Student: A tyrosine on one of the target's loops has several binder side chains gathered around it. The target is a DNA-packaging protein, or possibly one domain of it: MDFLAKVKTALGITSDYMDDLLSVYIDEVKQYMLGAGVDPMVVESEKSTGCIIRGVADLWNYGKGDATLSPYFRERVVQLCREDA

The binder is a nanobody, starting as: QVQLVESGGGLVQAGGSLRLSCAASGATSSLLYYTWFRQAPGKEREFVAAVWKVRGVTTYLPSVKGRFTISRDNAKNTVYLQMSSLKPEDTAVYYCGGGEHLEVDDDDDILYWGQGTQVTVSS

Backbone model:
């Protein structure tokens, strides 16, 4: 599934200049989800959209401080581990 | 505070090459990326290229993609713009910038600017 457009919409990004950076972040979030035990088919499904958006927002670090994955994001990953595609 | 100083501009014939440098000093650890913008007389300042510190991701204005390369030397705290296959329409003052916010191509989001270096491409 192509998450780039959904991530851009959720973050309010209209320019194409950030596409390559956002794709790197999307891939990093997906790798975290896979490593945590989320089914690969679930990772690529609509069920993962909100989790991927949150993870990318965490890595983008809109506020001051380290770019770290939030407790909310980690909770959603655990819930997705129970999902079937 | 961050100071940016550009160099390497000059006069060059069409088809030629130049390398611009941008020496960064001060509190540069807070910056997320460096960028180059340019401004021709009577025109608005336009985005040319950016390099994010994360993974060294780069992006370019479509009309310069394939001809210009932005790069960064972390040890020297210096950003370069290698320009090749130069055209008269590349004539402009080139500005180095640094930012901490989301969009690299919005000059209102750039926190620090250099003084600019003139590039003139003759036909």
């Amino acid at each position: 599934m192509d998450f780039l457009a959904k991530v851009k919409t959720a973050l309010g990004i209209t320019s194409d200049y950030m596409d390559d950076l956002l794709s790197v972040y999307i891939d990093e979030v997906k790798q975290y989800m896979l490593g945590a035990g989320v089914d690969p088919m679930v990772v690529e499904s609509e069920k993962s959209t909100g989790c991927i958006i949150r993870g990318v927002a965490d890595l983008w670090n809109y506020g001051k401080g380290d770019a770290t994955l939030s407790p909310y994001f980690r909770e959603r990953v655990v819930q997705l581990c129970r999902e079937d595609a | 505070q961050v100071q940016l100083v550009e160099s390497g501009g000059g006069l060059v014939q069409a088809g030629g090459s130049l390398r611009l440098s941008c020496a960064a000093s001060g509190a540069t650890s807070s910056l997320l990326y460096y960028t180059w913008f340019r401004q021709a007389p009577g025109k608005e300042r336009e985005f040319v290229a950016a390099v994010w510190k994360v993974r060294g991701v780069t992006t370019y204005l479509p009309s310069v993609k394939g001809r210009f390369t932005i790069s960064r030397d972390n040890a020297k705290n210096t950003v370069y713009l290698q320009m090749s296959s130069l055209k008269p329409e590349d004539t402009a003052v080139y500005y180095c910038g640094g930012g901490e916010h989301l969009e690299v191509d919005d000059d209102d989001d750039i926190l620090y600017w250099g003084q600019g270096t003139q590039v003139t491409v003759s036909s």

What holds them together?

Tutor: Every structure and binding verdict here comes from computation, not measurement. Numbering is sequential along each chain, with no antibody scheme. That tyrosine, Tyr17, meets binder Phe47, Thr59, Pro62 and Asp105. CDR2 covers the target's helical Met18, Asp20, Leu21, Tyr25 and Glu28, while CDR3 reaches its Trp60.

Student: Each design adds swaps to the baseline, the best binder so far. In CDR3, Leu102 lies against target Trp60 and Asp108 has no steady partner. Are L102P and D108E favourable?

Tutor: Yes, predicted favourable, and this becomes the baseline. Pro102 keeps that contact and binder His101 joins it, while Glu108 stays free. Proline may stiffen the loop helpfully, though neither swap is tested alone.

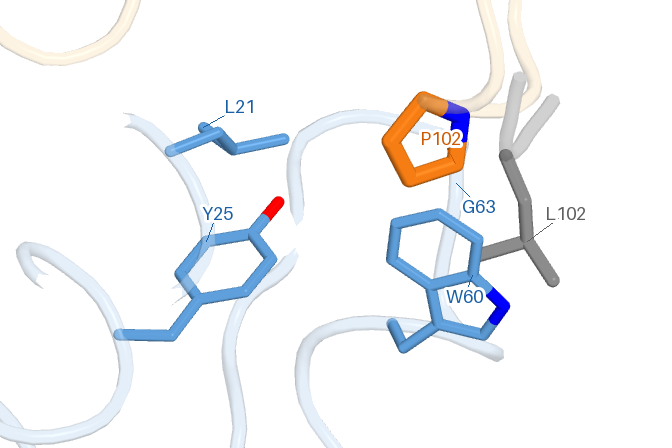
L102P near target Leu21, Tyr25 and Trp60, with the old side chain gray, the new one orange and target residues blue. The close-ups each come from a single predicted structure, whose polar contacts are dashed; only those that persist from model to model count as bonds in the text.

Student: Val57 in CDR2 touches target Asp20, and Asp105 in CDR3 touches target Tyr17. What do V57I and D105I do to affinity?

Tutor: They lower it, by prediction. Ile57 adds target Leu21 and Val24, and Ile105 still meets Tyr17. Contacts don't explain the loss, though position 105 may prefer a polar group.

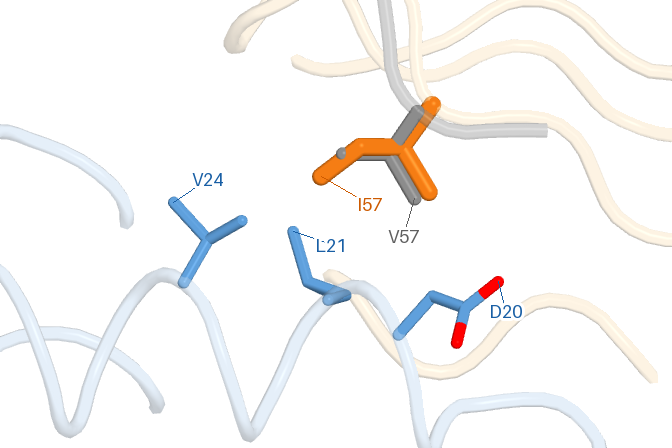
V57I beside target Asp20, Leu21 and Val24.

Student: In CDR2, Trp52 rests on target Met18 and Leu21, while Arg55 touches target Val24 and pairs with Asp27. Better or worse after W52I and R55V?

Tutor: Far worse in the model, with no reliable pose. Losing a broad ring, a salt bridge or both could be responsible.

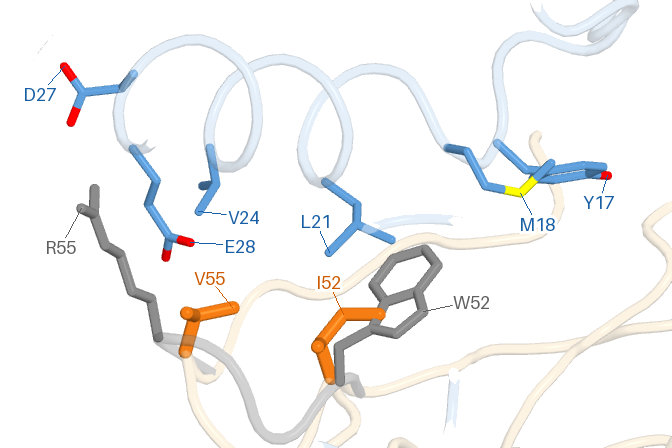
W52I and R55V laid onto the earlier pose, near target Met18, Leu21, Val24 and Asp27.

Student: Leu32 in CDR1 meets target Gly63 and Lys64, and Glu103 in CDR3 meets target Met18 and Trp60. Are L32R and E103T favourable?

Tutor: Yes, computed as favourable, and both enter the baseline. Arg32 hydrogen-bonds to target Tyr25 and the backbone of Leu59 and Trp60, while Thr103 keeps only Met18. Arginine's long reach and hydrogen-bond donors plausibly suit those backbone oxygens, but either swap may contribute.

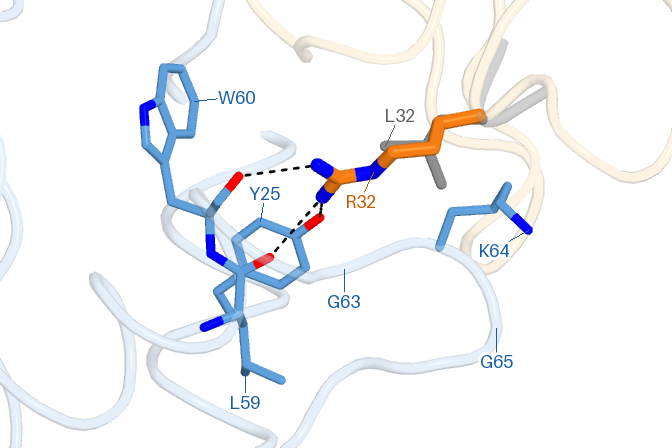
L32R among target Tyr25, Leu59, Trp60 and Gly63.

Student: Ser29 and Leu31 in CDR1 have no steady partners. What do S29V and L31F do to affinity?

Tutor: Predicted affinity falls. Neither new side chain engages the target, and binder Arg55 gains a salt bridge with target Glu28, so contacts leave the drop unexplained.

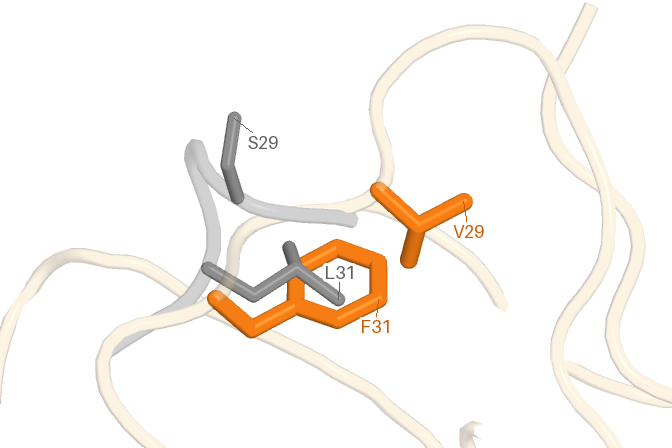
S29V and L31F, with no target residue close enough to draw.

Student: Arg32 has those hydrogen bonds, and Arg55 pairs with target Asp27. Better or worse after R32N and R55G?

Tutor: Worse, the model says. Asn32 bonds instead to the backbone of target Gly63 and Gly65, and Gly55 holds nothing. Shorter residues probably cannot reach the arginines' partners.

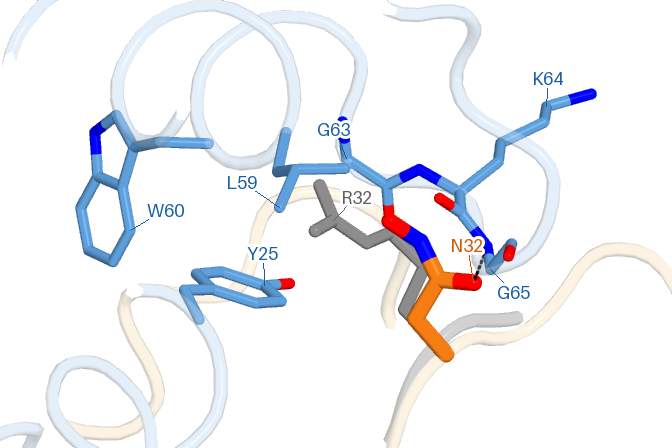
R32N near target Tyr25, Trp60, Gly63 and Gly65.

Student: Are R55V and T103N favourable, given Arg55's salt bridge and Thr103's contact with target Met18?

Tutor: No, strongly unfavourable by prediction. Val55 shifts to target Tyr25 and Asn103 to target Ser15. Binder Arg32 loses its bonds to Tyr25 and Leu59 and nears the like charge of target Lys64, suggesting a wider disturbance.

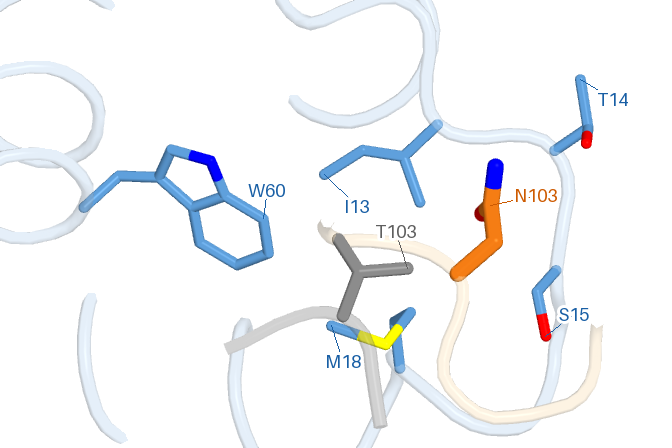
T103N near target Ser15, Met18 and Trp60.

Student: Val54 in CDR2 only grazes target Leu21, Val24, Tyr25 and Glu28, and Leu111 in CDR3 has no steady partner. What do V54P and L111D do to affinity?

Tutor: They sharply lower the prediction, and no convincing complex forms. Proline might distort CDR2, or the new charge might unsettle CDR3.

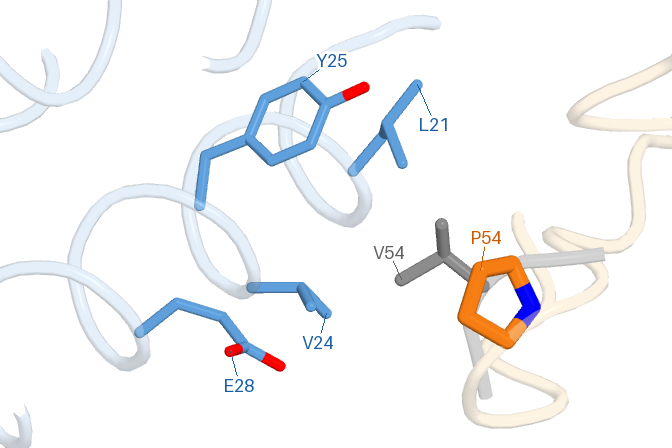
V54P beside target Leu21, Val24, Tyr25 and Glu28.

Student: Trp52 covers target Met18 and Leu21, and Thr103 also touches Met18. Better or worse after W52L and T103K?

Tutor: Far worse as modelled, without a trustworthy pose. Leucine, like isoleucine, may be too small to replace tryptophan's flat face, though lysine could share the blame.

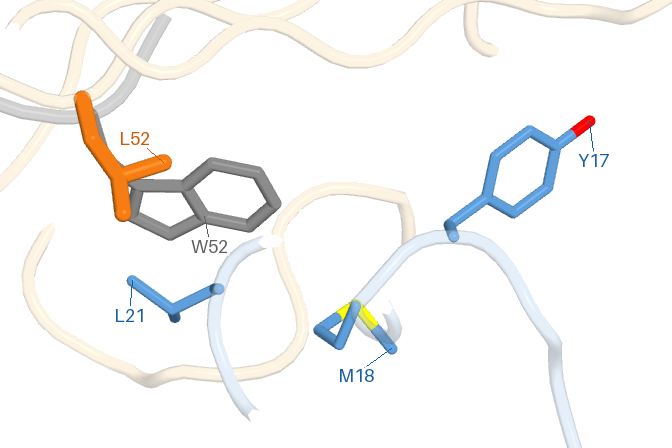
W52L laid onto the earlier pose, near target Tyr17, Met18 and Leu21.

Student: Ser29 is free, and Pro102 sits against target Trp60. Are S29P and P102A favourable?

Tutor: No, predicted unfavourable. Pro29 stays free and Ala102 still touches Trp60, but binder His101 lets go of it. Perhaps the proline at 102 positions its neighbour.

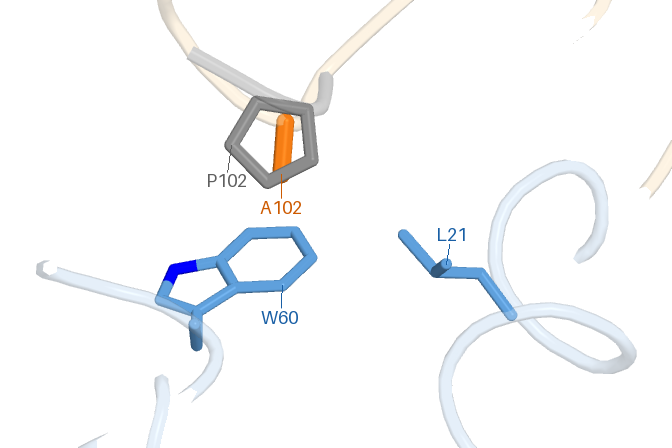
P102A beside target Leu21 and Trp60.

Student: Thr59 in CDR2 lies against target Tyr17 and hydrogen-bonds to its backbone. What does T59I, with S29A at that free serine, do to affinity?

Tutor: Computed affinity drops steeply, and the pose becomes uncertain. Isoleucine branches like threonine but lacks its hydroxyl, so the hydrogen bond is the likely casualty.

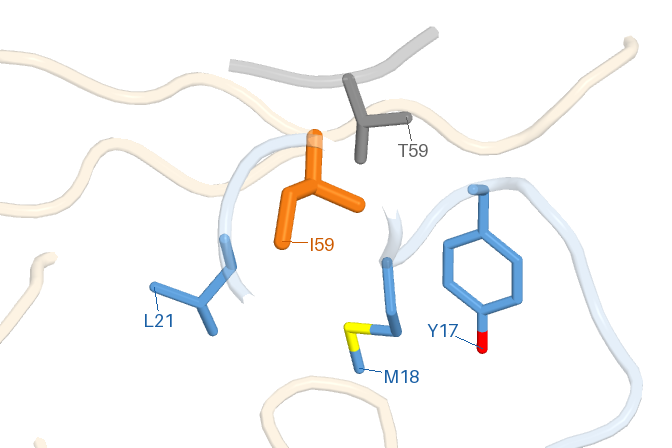
T59I near target Tyr17, Met18 and Leu21.

Student: Pro102 touches target Trp60, while Asp106 in CDR3 has no steady partner. Better or worse after P102N and D106E?

Tutor: Worse, by prediction. Glu106 stays free, while Asn102 adds target Leu21 and a hydrogen bond to Trp60's backbone. Yet binder His101 loses Trp60 again, so loop shape may outweigh added contacts.

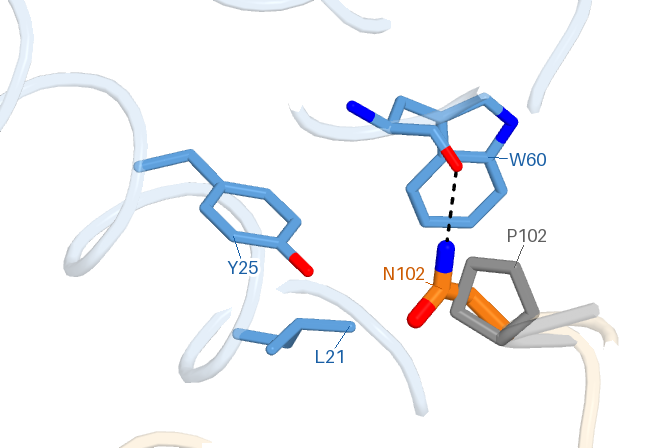
P102N near target Leu21, Tyr25 and Trp60.

Student: Pro102 and Thr103 meet target Trp60 and Met18, respectively. Are P102L and T103E, the starting residues, favourable?

Tutor: No, markedly unfavourable in the model. Glu103 keeps Met18, but Leu102 only brushes the target and binder His101 leaves Trp60. Arg32 is still present, so these CDR3 positions appear to matter in their own right.

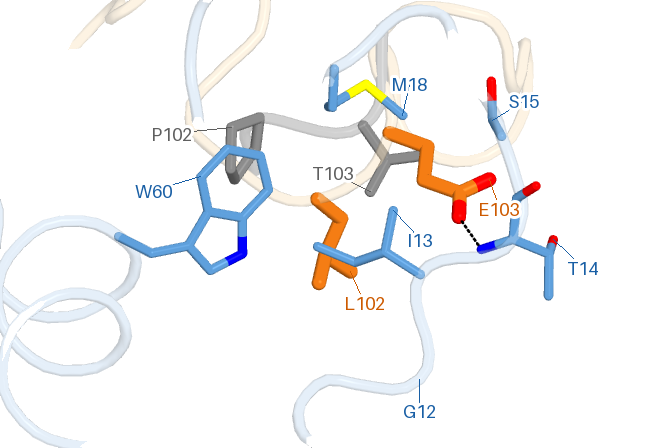
P102L and T103E near target Ser15, Met18 and Trp60.

Student: Ser30 in CDR1 is free, and Thr103 touches target Met18. What do S30Y and T103R do to affinity?

Tutor: Nothing meaningful; predicted affinity holds steady, and the baseline stays. Tyr30 finds no partner and Arg103 trades Met18 for target Trp60, so 103 seems to tolerate a long, positive side chain.

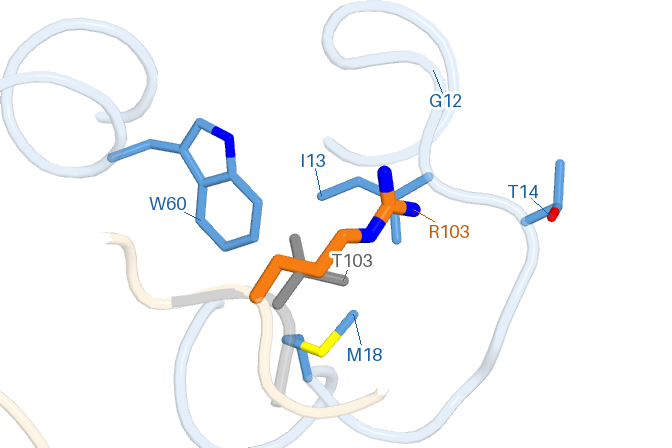
T103R near target Met18 and Trp60.

Student: With Ser30 free and Asp105 against target Tyr17, better or worse after S30N and D105V?

Tutor: Worse, as computed. Asn30 is free and Val105 still meets Tyr17. As with isoleucine, a nonpolar group may suit this loop less well.

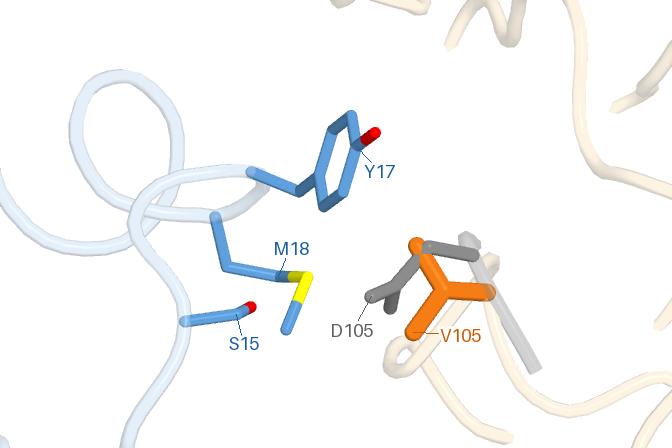
D105V beside target Ser15, Tyr17 and Met18.

Student: Tyr33 in CDR1 has no steady partner, and Val54 only skims the target's helix. Are Y33A and V54F favourable?

Tutor: Yes, predicted favourable, and both join the baseline. Phe54 settles onto target Leu21, Val24, Tyr25 and Glu28, and binder Arg55 pairs with Glu28. The ring probably fills space valine left open, though Ala33, touching nothing, could help indirectly.

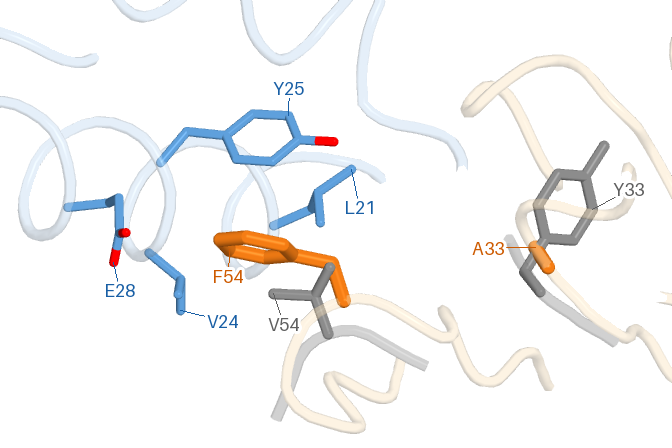
V54F and Y33A, with target Leu21, Val24, Tyr25 and Glu28.

Student: Ser30 remains free, and Thr59 bonds to target Tyr17's backbone. What do S30G and T59P do to affinity?

Tutor: They greatly lower the prediction, leaving no dependable pose. Proline has no hydroxyl and could also bend the binder's backbone.

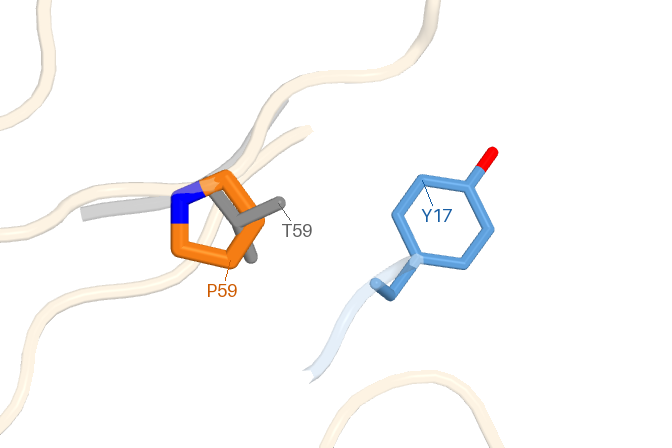
T59P laid onto the earlier pose beside target Tyr17.

Student: Thr58 in CDR2 just brushes target Asp20, and Thr59 holds Tyr17. Better or worse after T58R and T59F?

Tutor: Far worse in the model, with no settled placement. Added bulk may hurt, but every replacement of Thr59 removes its hydroxyl, which suggests a common cause.

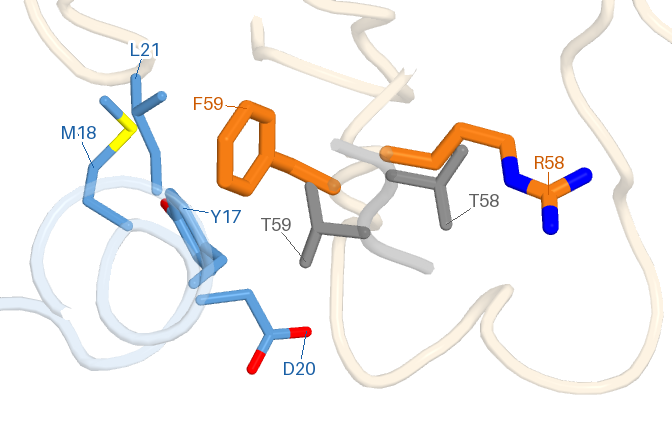
T59F and T58R near target Tyr17, Met18, Asp20 and Leu21.

Student: Pro102 meets target Trp60, and Asp105, against Tyr17, now hydrogen-bonds to target Ser15. Are P102T and D105M favourable?

Tutor: No, heavily unfavourable by prediction, and no credible pose emerges. Losing proline's rigidity or aspartate's hydrogen bond could each contribute.

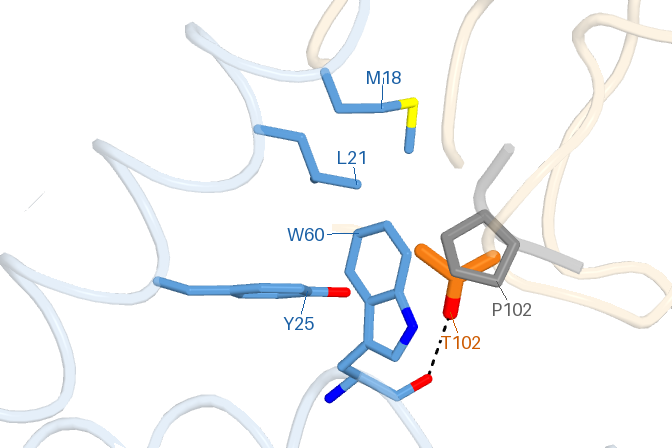
P102T near target Met18, Leu21, Tyr25 and Trp60.

Student: Which design comes out best?

Tutor: The one carrying L32R, Y33A, V54F, L102P, E103T and D108E. It is predicted to bind far better than the start, with a moderately confident interface: QVQLVESGGGLVQAGGSLRLSCAASGATSSLRAYTWFRQAPGKEREFVAAVWKFRGVTTYLPSVKGRFTISRDNAKNTVYLQMSSLKPEDTAVYYCGGGEHPTVDDDEDILYWGQGTQVTVSS

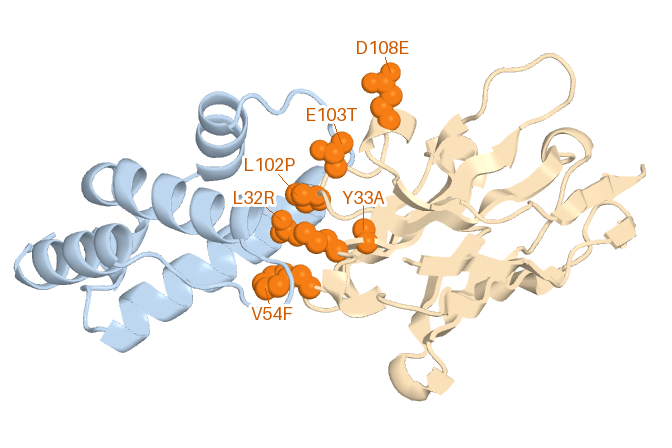
The final complex, with the target pale blue, the binder pale orange and changed side chains as orange spheres.

Student: So what does this target want?

Tutor: Since swaps come in pairs, individual preferences are inferences. Around target Tyr17 and Ser15, the predictions favour hydrogen-bonding Thr59 and Asp105, flanked by framework Phe47 and Pro62. Over target Met18, Leu21, Val24 and Tyr25, they favour broad aromatics, Trp52 and Phe54, with Arg55 reaching the helix's acidic residues. Near target Trp60, they favour Arg32 bonding to the backbone and rigid Pro102 beside His101, while 103 accepts threonine or arginine. They argue against shrinking Trp52 or either interface arginine, replacing Pro102, putting proline at 54 or 59, and trading the polar groups at 59 and 105 for nonpolar ones.